The target is a TusA family sulfurtransferase from Chlorobium.

Target sequence: MKTLRRLFLANHDIAYTLDVQGISCPANAVRVKAAVGELKDGELLEVLVDEGEAVLRVARTLKDSGYRIVKVEPREQGLSVIVSKK

Starting nanobody, numbered sequentially like the target: EVQLQASGGGFVQPGGSLRLSCAASGATSSNDYMGWFRQAPGKEREFVSAISAGSDVKHYYADSVKGRFTISRDNSKNTVYLQMNSLRAEDTATYYCAWIEILGGGLARRYWGQGTQVTVSS

Backbone model:
Amino acid sequence: MKTLRRLFLANHDIAYTLDVQGISCPANAVRVKAAVGELKDGELLEVLVDEGEAVLRVARTLKDSGYRIVKVEPREQGLSVIVSKK
Amino acid sequence: EVQLQASGGGFVQPGGSLRLSCAASGATSSNDYMGWFRQAPGKEREFVSAISAGSDVKHYYADSVKGRFTISRDNSKNTVYLQMNSLRAEDTATYYCAWIEILGGGLARRYWGQGTQVTVSS
């Protein structure tokens, strides 16, 4: 299970992992918006997302919603986007 | 909100055994995982072991602990145990328990417990 593996391998500061790889727009952005709504102060969300239009859409949704993108890391497939509430 | 209380750490000689416990309170999901990870000074955290809930229980182990560590779970107490046998100096670390709640839609939540120190030294 990809999400489970990520949660065991992820940095201990990450409170949530959301995997939207393989999910098309706009459904990926809807899921991201719902997930960031769960964040509390000091918590981080890792979003696993495809390169290209998907990551651009997700990034815009996060910024328009007032959330901070802390880090974007390339992965073997896709990207890891780390998000905080600020 | 899930709260985790880890215990059972201590000092032990190589070849010895310890049993770690982690009790969870506030859990409301039936689709979850409990597990352990560890962090030695100057190293990144690493996965140790995990166990799933439900009738088809699955056990997961890092390669470095297979055959020596056994994870088990008491659902009536929401408690996970890590039996550590044949301990080696390289097992020295702070051990953290974790609860992973599967929320659906690709979302999972991780809760952390306080660490418990395990020191293996001759």
């Amino acid at each position: 299970m990809k999400t489970l593996r990520r949660l065991f391998l992820a940095n201990h500061d990450i409170a949530y992992t959301l995997d939207v790889q393989g999910i098309s727009c706009p459904a990926n952005a809807v899921r991201v918006k719902a997930a960031v709504g769960e964040l509390k102060d000091g918590e981080l969300l890792e979003v696993l997302v495809d390169e290209g239009e998907a990551v651009l859409r997700v990034a815009r949704t996060l910024k328009d919603s007032g959330y901070r993108i802390v880090k974007v890391e390339p992965r073997e497939q896709g990207l890891s986007v780390i998000v905080s509430k600020k | 909100e899930v709260q985790l209380q880890a215990s059972g750490g201590g000092f032990v000689q190589p070849g010895g055994s310890l049993r770690l416990s982690c009790a969870a309170s506030g859990a409301t999901s039936s689709n979850d995982y409990m597990g352990w990870f560890r962090q030695a000074p100057g190293k990144e955290r690493e996965f140790v072991s995990a166990i799933s809930a439900g009738s088809d229980v699955k056990h997961y182990y890092a390669d470095s602990v297979k055959g020596r560590f056994t994870i088990s779970r008491d659902n009536s107490k929401n408690t996970v145990y890590l039996q550590m046998n044949s301990l080696r100096a390289e097992d020295t670390a702070t051990y953290y328990c974790a609860w992973i709640e599967i929320l659906g839609g690709g979302l999972a939540r991780r809760y952390w417990g306080q660490g418990t120190q395990v020191t293996v030294s001759s």

All structures and effects here were computed by comparing predicted complexes, and none was measured.

The first design carried Arg110→Phe in the binder's CDR3, and the predicted effect was positive. Arginine had hydrogen-bonded to the target backbone at Leu7, Ala10, Asn11 and Ile14. Phenylalanine gave up those bonds, kept the backbone pairing with Ala15 and packed against Thr17. In the framework, the binder's Glu44 gained a hydrogen bond to the target's Asn11, while its Arg45 and Trp112 lost contacts with His12. Burying a ring may cost less than burying a charge here, even a hydrogen-bonded one. This design became the reference.

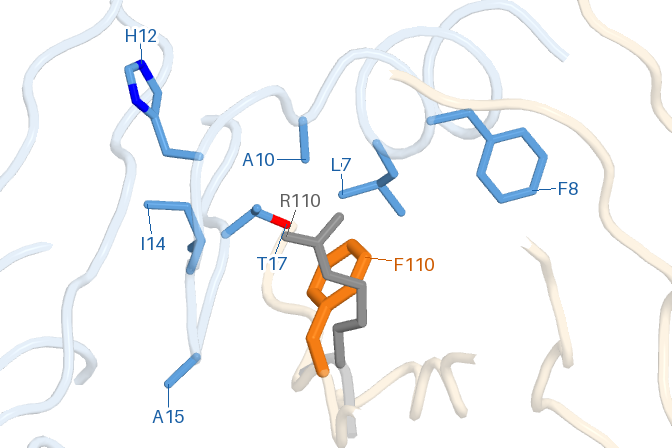
Arg110→Phe near the target's Leu7, Ala10, Ile14, Ala15 and Thr17, with the old side chain gray, the new one orange and target residues blue. These views use one predicted model apiece and draw its polar contacts as dashes; the text follows the consensus of the predictions, so the two can differ.

With Ala108→Thr, also in CDR3, predicted affinity increased. Both residues paired through their backbone with the target's Thr17. Threonine lost alanine's packing on Leu7, while the neighboring binder residue Arg109 came to rest on the target's Ala15. Branched at the beta carbon, threonine favors an extended chain, which plausibly suits a loop lying along a target strand. The edit joined Phe110 in the reference.

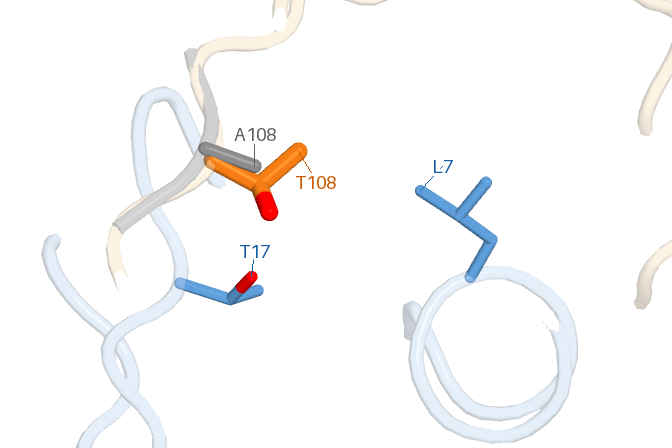
Ala108→Thr beside the target's Leu7 and Thr17.

The CDR3 pair Gly104→Arg/Gly106→Asn scored below the reference. Position 104 had no steady contact with the target as either residue. Asn106 kept glycine's backbone pairing with the target's Asp19 and added a hydrogen bond to that residue's backbone, but the binder's Gly105 lost its bond to Arg31. Replacing both glycines may have restricted the turn, though the cost could not be assigned to either edit.

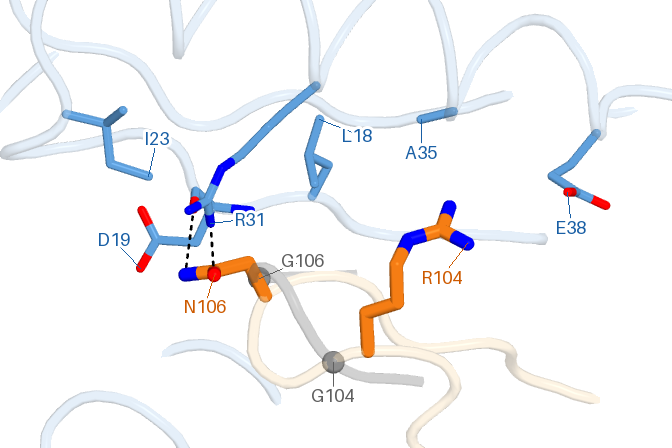
Gly104→Arg/Gly106→Asn with the target's Leu18, Asp19, Ile23 and Arg31.

Made alone, Gly106→Asn had a negative predicted effect. Asparagine again added a hydrogen bond to the backbone of the target's Asp19, and it packed on that residue too. Elsewhere, the binder's Arg45 gained a bond to His12, and its Phe110 came away from Thr17. The added contacts evidently did not pay for the substitution in this loop, and the reference kept its glycine.

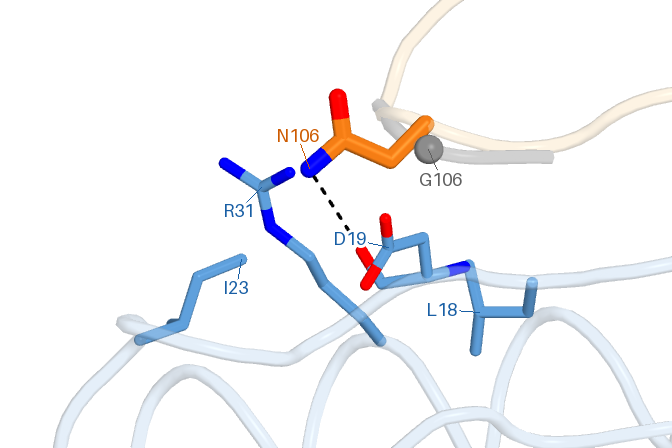
Gly106→Asn near the target's Leu18, Asp19, Ile23 and Arg31.

Gly105→Gln left predicted affinity about unchanged. Glutamine preserved the hydrogen bond from this CDR3 position's backbone to the target's Arg31 and laid its side chain against the same arginine. The binder's Phe37 also picked up Phe8. There appeared to be room for a side chain here but little reward for this one, and it was not kept.

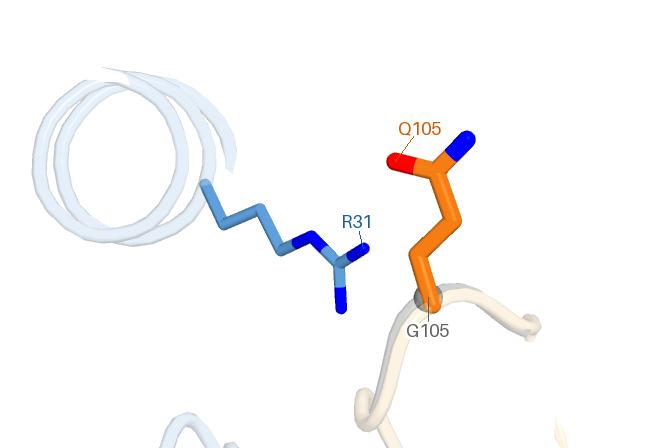
Gly105→Gln next to the target's Arg31.

The design with Thr108→Ser/Arg109→Leu scored far below the reference. The model could not place it reliably, so its new contacts were unknown. In the reference, Thr108 had paired with the target's Thr17, and Arg109 had lain across Ala15 and Tyr16 while forming a salt bridge with Glu43. Leucine cannot make that bridge, and serine lacks threonine's branching, so either edit could have undermined this stretch of CDR3.

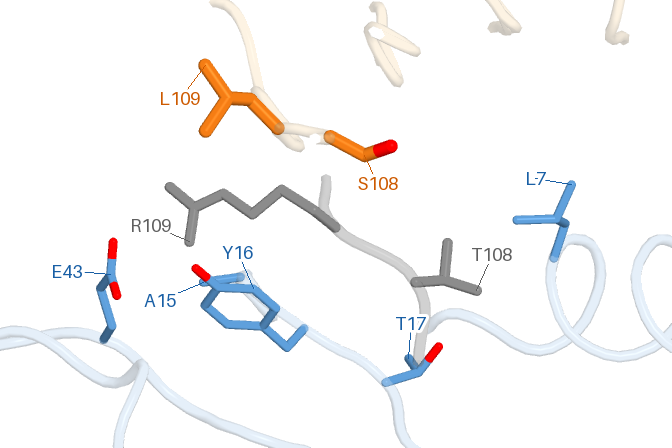
Thr108→Ser/Arg109→Leu laid onto the earlier design's pose, with the target's Ala15, Tyr16, Thr17 and Glu43.

Predicted affinity decreased sharply with Gly106→His. No dependable binding arrangement emerged to compare with glycine's backbone pairing to the target's Asp19. Histidine may have fitted this form of the turn poorly, but no contacts were available to confirm that.

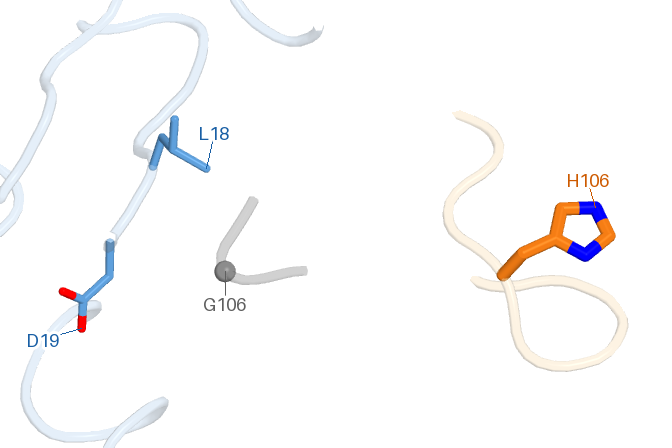
Gly106→His laid onto the earlier design's pose, near the target's Leu18 and Asp19.

For Tyr33→Arg/Phe110→Pro, spanning CDR1 and CDR3, the predicted effect was strongly negative. Tyr33 had packed on the target's Leu4 and Leu7, whereas arginine reached only Leu4. Phe110 had by then been covering Leu7, Ala10, Ala15 and Thr17, but proline merely grazed Ile14 and Ala15. Proline has no amide hydrogen to donate, which probably explains the loss of backbone pairing with Ala15. The binder shifted, and its Arg109 lost the salt bridge to Glu43. Both edits removed an aromatic ring from a hydrophobic surface, so neither could be singled out.

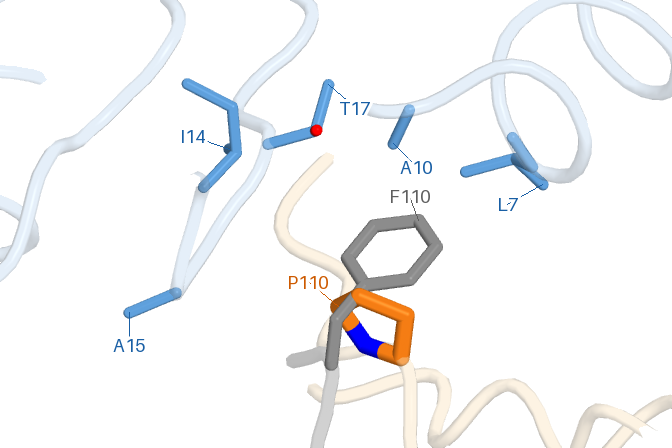
Phe110→Pro among the target's Leu7, Ala10, Ile14, Ala15 and Thr17.

Ile102→Pro/Gly106→Asn, both in CDR3, scored above the reference. Isoleucine had made no lasting contact, while proline packed on the target's Leu7. Asn106 made its earlier contacts with Asp19 and now also reached Arg6. The binder's Tyr33 and Phe37 gained packing on Phe8, and its Arg45 paired with the backbone of Asn11. Since Asn106 alone had been unfavorable, the gain seemed to depend on Pro102, either directly or because it shaped the loop to suit asparagine. Both edits entered the reference.

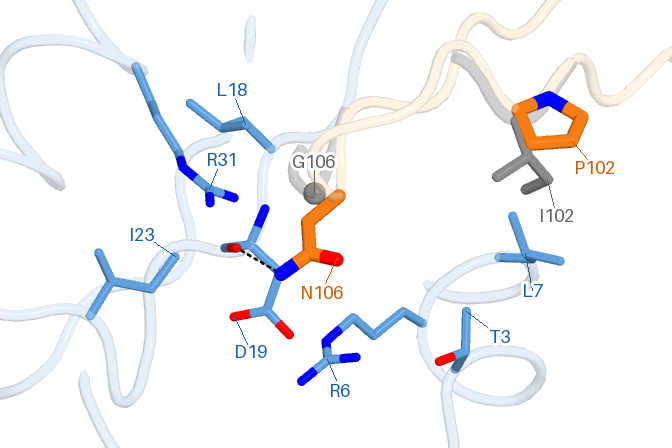
Ile102→Pro/Gly106→Asn with the target's Arg6, Leu7, Asp19 and Arg31.

Tyr33→Phe/Leu107→Val decreased predicted affinity. In CDR1, phenylalanine retained tyrosine's packing on the target's Leu7 and Phe8 and added Leu4. In CDR3, leucine had sat against the target's Tyr16 and Leu18, which the shorter valine only brushed. The binder's Glu44 also traded a salt bridge with Arg75 for a hydrogen bond to Asn11. The lost reach at 107 was the likelier cause, although it was not tested separately.

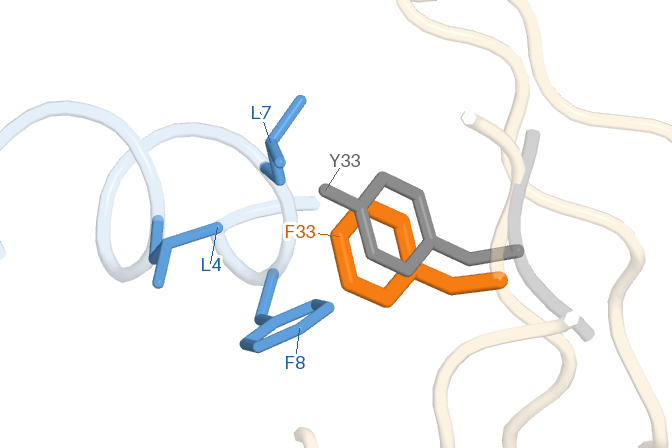
Tyr33→Phe against the target's Leu4, Leu7 and Phe8.

The predicted effect of Pro102→Asp/Asn106→Tyr was negative. Aspartate still touched the target's Leu7, but it set a charge against a hydrophobic side chain and gave up proline's rigidity. Tyrosine kept the packing on Arg6 and Asp19 and the backbone pairing, yet lacked asparagine's additional hydrogen bond. The binder's Phe110 also lost contact with Ile14. Either edit could have been responsible. Because tyrosine was accommodated in this loop, size alone seemed an incomplete explanation for the earlier histidine result.

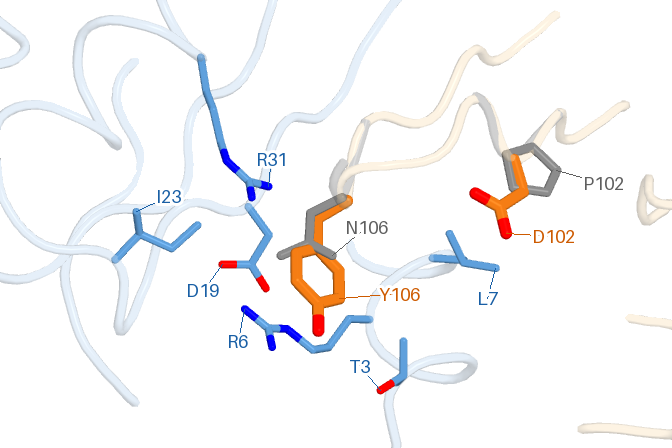
Pro102→Asp/Asn106→Tyr near the target's Arg6, Leu7, Asp19 and Arg31.

With Ile100→Val/Arg109→Asn in CDR3, predicted affinity decreased steeply. The binder's position on the target became too uncertain to read contacts from. Ile100 had packed on the target's Phe8, and Arg109 had combined packing on Ala15 and Tyr16 with a hydrogen bond to Tyr16 and the bridge to Glu43. Valine was a modest trim, while asparagine removed both length and charge. That made position 109 the stronger suspect, without proving it.

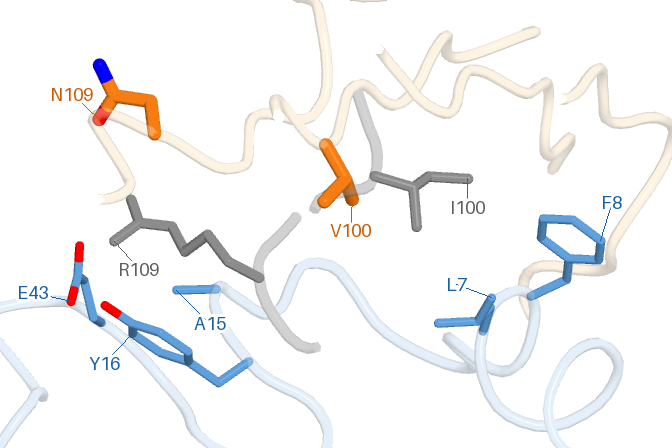
Ile100→Val/Arg109→Asn laid onto the earlier design's pose, with the target's Phe8, Ala15, Tyr16 and Glu43.

Phe110→Leu scored below the reference. Leucine maintained the backbone pairing with the target's Ala15 and the packing on Ile14, but no longer covered Ala10. The binder moved on the target, with its Tyr33 leaving Leu7 and Phe8 for Met1 and its Phe37 losing Ala10. Hydrophobicity alone did not seem sufficient at 110, where the larger, flat ring may have helped seat the rest of the interface.

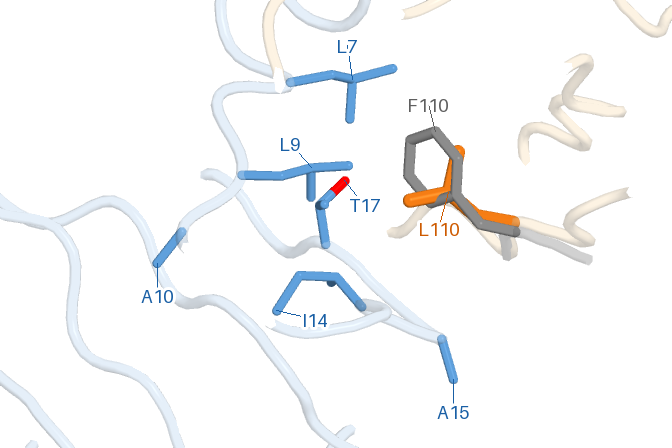
Phe110→Leu near the target's Leu7, Ala10, Ile14 and Ala15.

The charge reversal Glu101→Arg was roughly neutral in the predictions. Neither side chain at this CDR3 position engaged the target consistently. In the framework, the binder's Glu44 and Arg45 lost their salt bridges to Arg75 and Asp13, and Glu44 gained a hydrogen bond to Asn11. Those bridges therefore looked dispensable, and the reference stayed as it was.

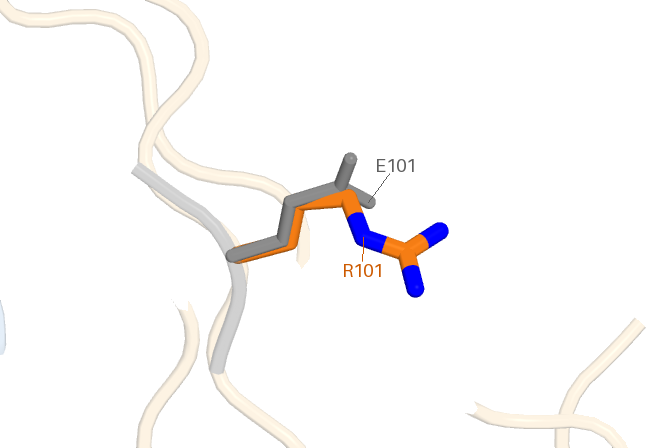
Glu101→Arg, with no target residue close enough to be drawn.

Val57→Pro in CDR2 scored about level with the reference. Neither residue had a stable contact with the target, and the interface was otherwise unaltered. This position apparently lay outside the binding surface, and valine was retained.

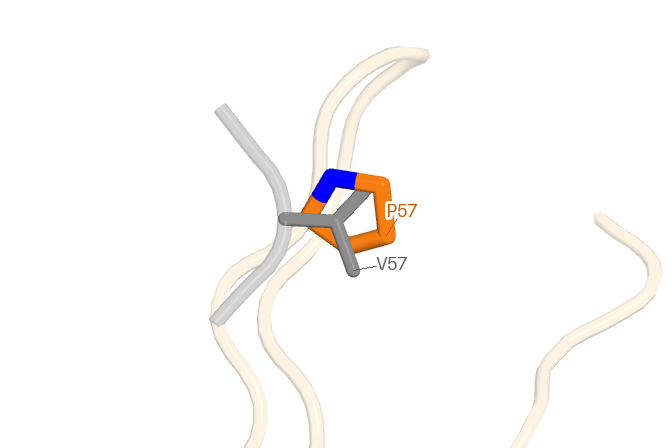
Val57→Pro, with no target residue near enough to show.

Asn106→Ala/Arg109→Ile had a large negative predicted effect. The prediction gave no trustworthy placement for the binder. Alanine could not supply asparagine's side-chain hydrogen bond to the backbone of the target's Asp19, and isoleucine could not reproduce arginine's polar contacts with Tyr16 and Glu43. Every design that replaced Arg109 had lost a reliable fit, which pointed to that residue, although each had carried a second edit.

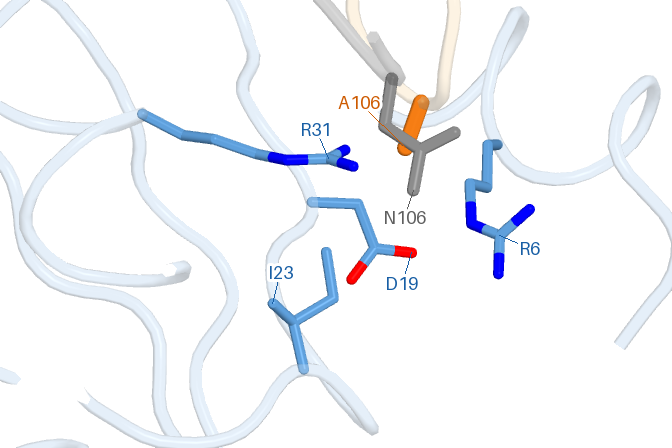
Asn106→Ala laid onto the earlier design's pose, with the target's Arg6, Asp19, Ile23 and Arg31.

The best design overall carried Ile102→Pro/Gly106→Asn/Ala108→Thr/Arg110→Phe. It scored far above the starting nanobody, and its interface was predicted with confidence.

Final sequence: EVQLQASGGGFVQPGGSLRLSCAASGATSSNDYMGWFRQAPGKEREFVSAISAGSDVKHYYADSVKGRFTISRDNSKNTVYLQMNSLRAEDTATYYCAWIEPLGGNLTRFYWGQGTQVTVSS

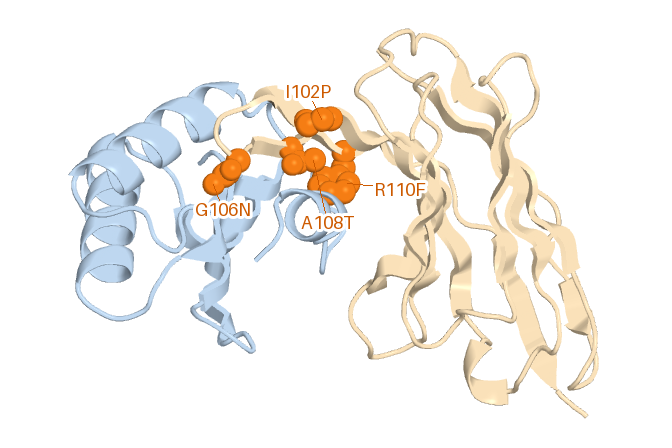
The final complex, with the target pale blue, the binder pale orange and the side chains that differ from the start as orange spheres.

The predictions favored a binder whose CDR3 ran along the target's strand, pairing positions 106, 108 and 110 with the backbone of Asp19, Thr17 and Ala15. On that frame they preferred threonine at 108 and phenylalanine at 110. They also appeared to favor a full-length leucine at 107 against the target's Tyr16 and Leu18, and an arginine at 109 reaching Glu43, though both inferences came from paired edits. The target's helical Leu7 and Phe8 were covered by nonpolar and aromatic side chains, namely the binder's Tyr33, Phe37, Phe47, Ala50, Tyr60, Ile100 and Pro102. Asparagine at 106 was favorable only alongside Pro102.

The predictions argued against proline or leucine at 110, histidine at 106, a shorter residue at 107, removal of Arg109, and charged residues at 33 or 102, with only Leu110 and His106 tested in isolation. The single edits tried at 57, 101 and 105 made little difference.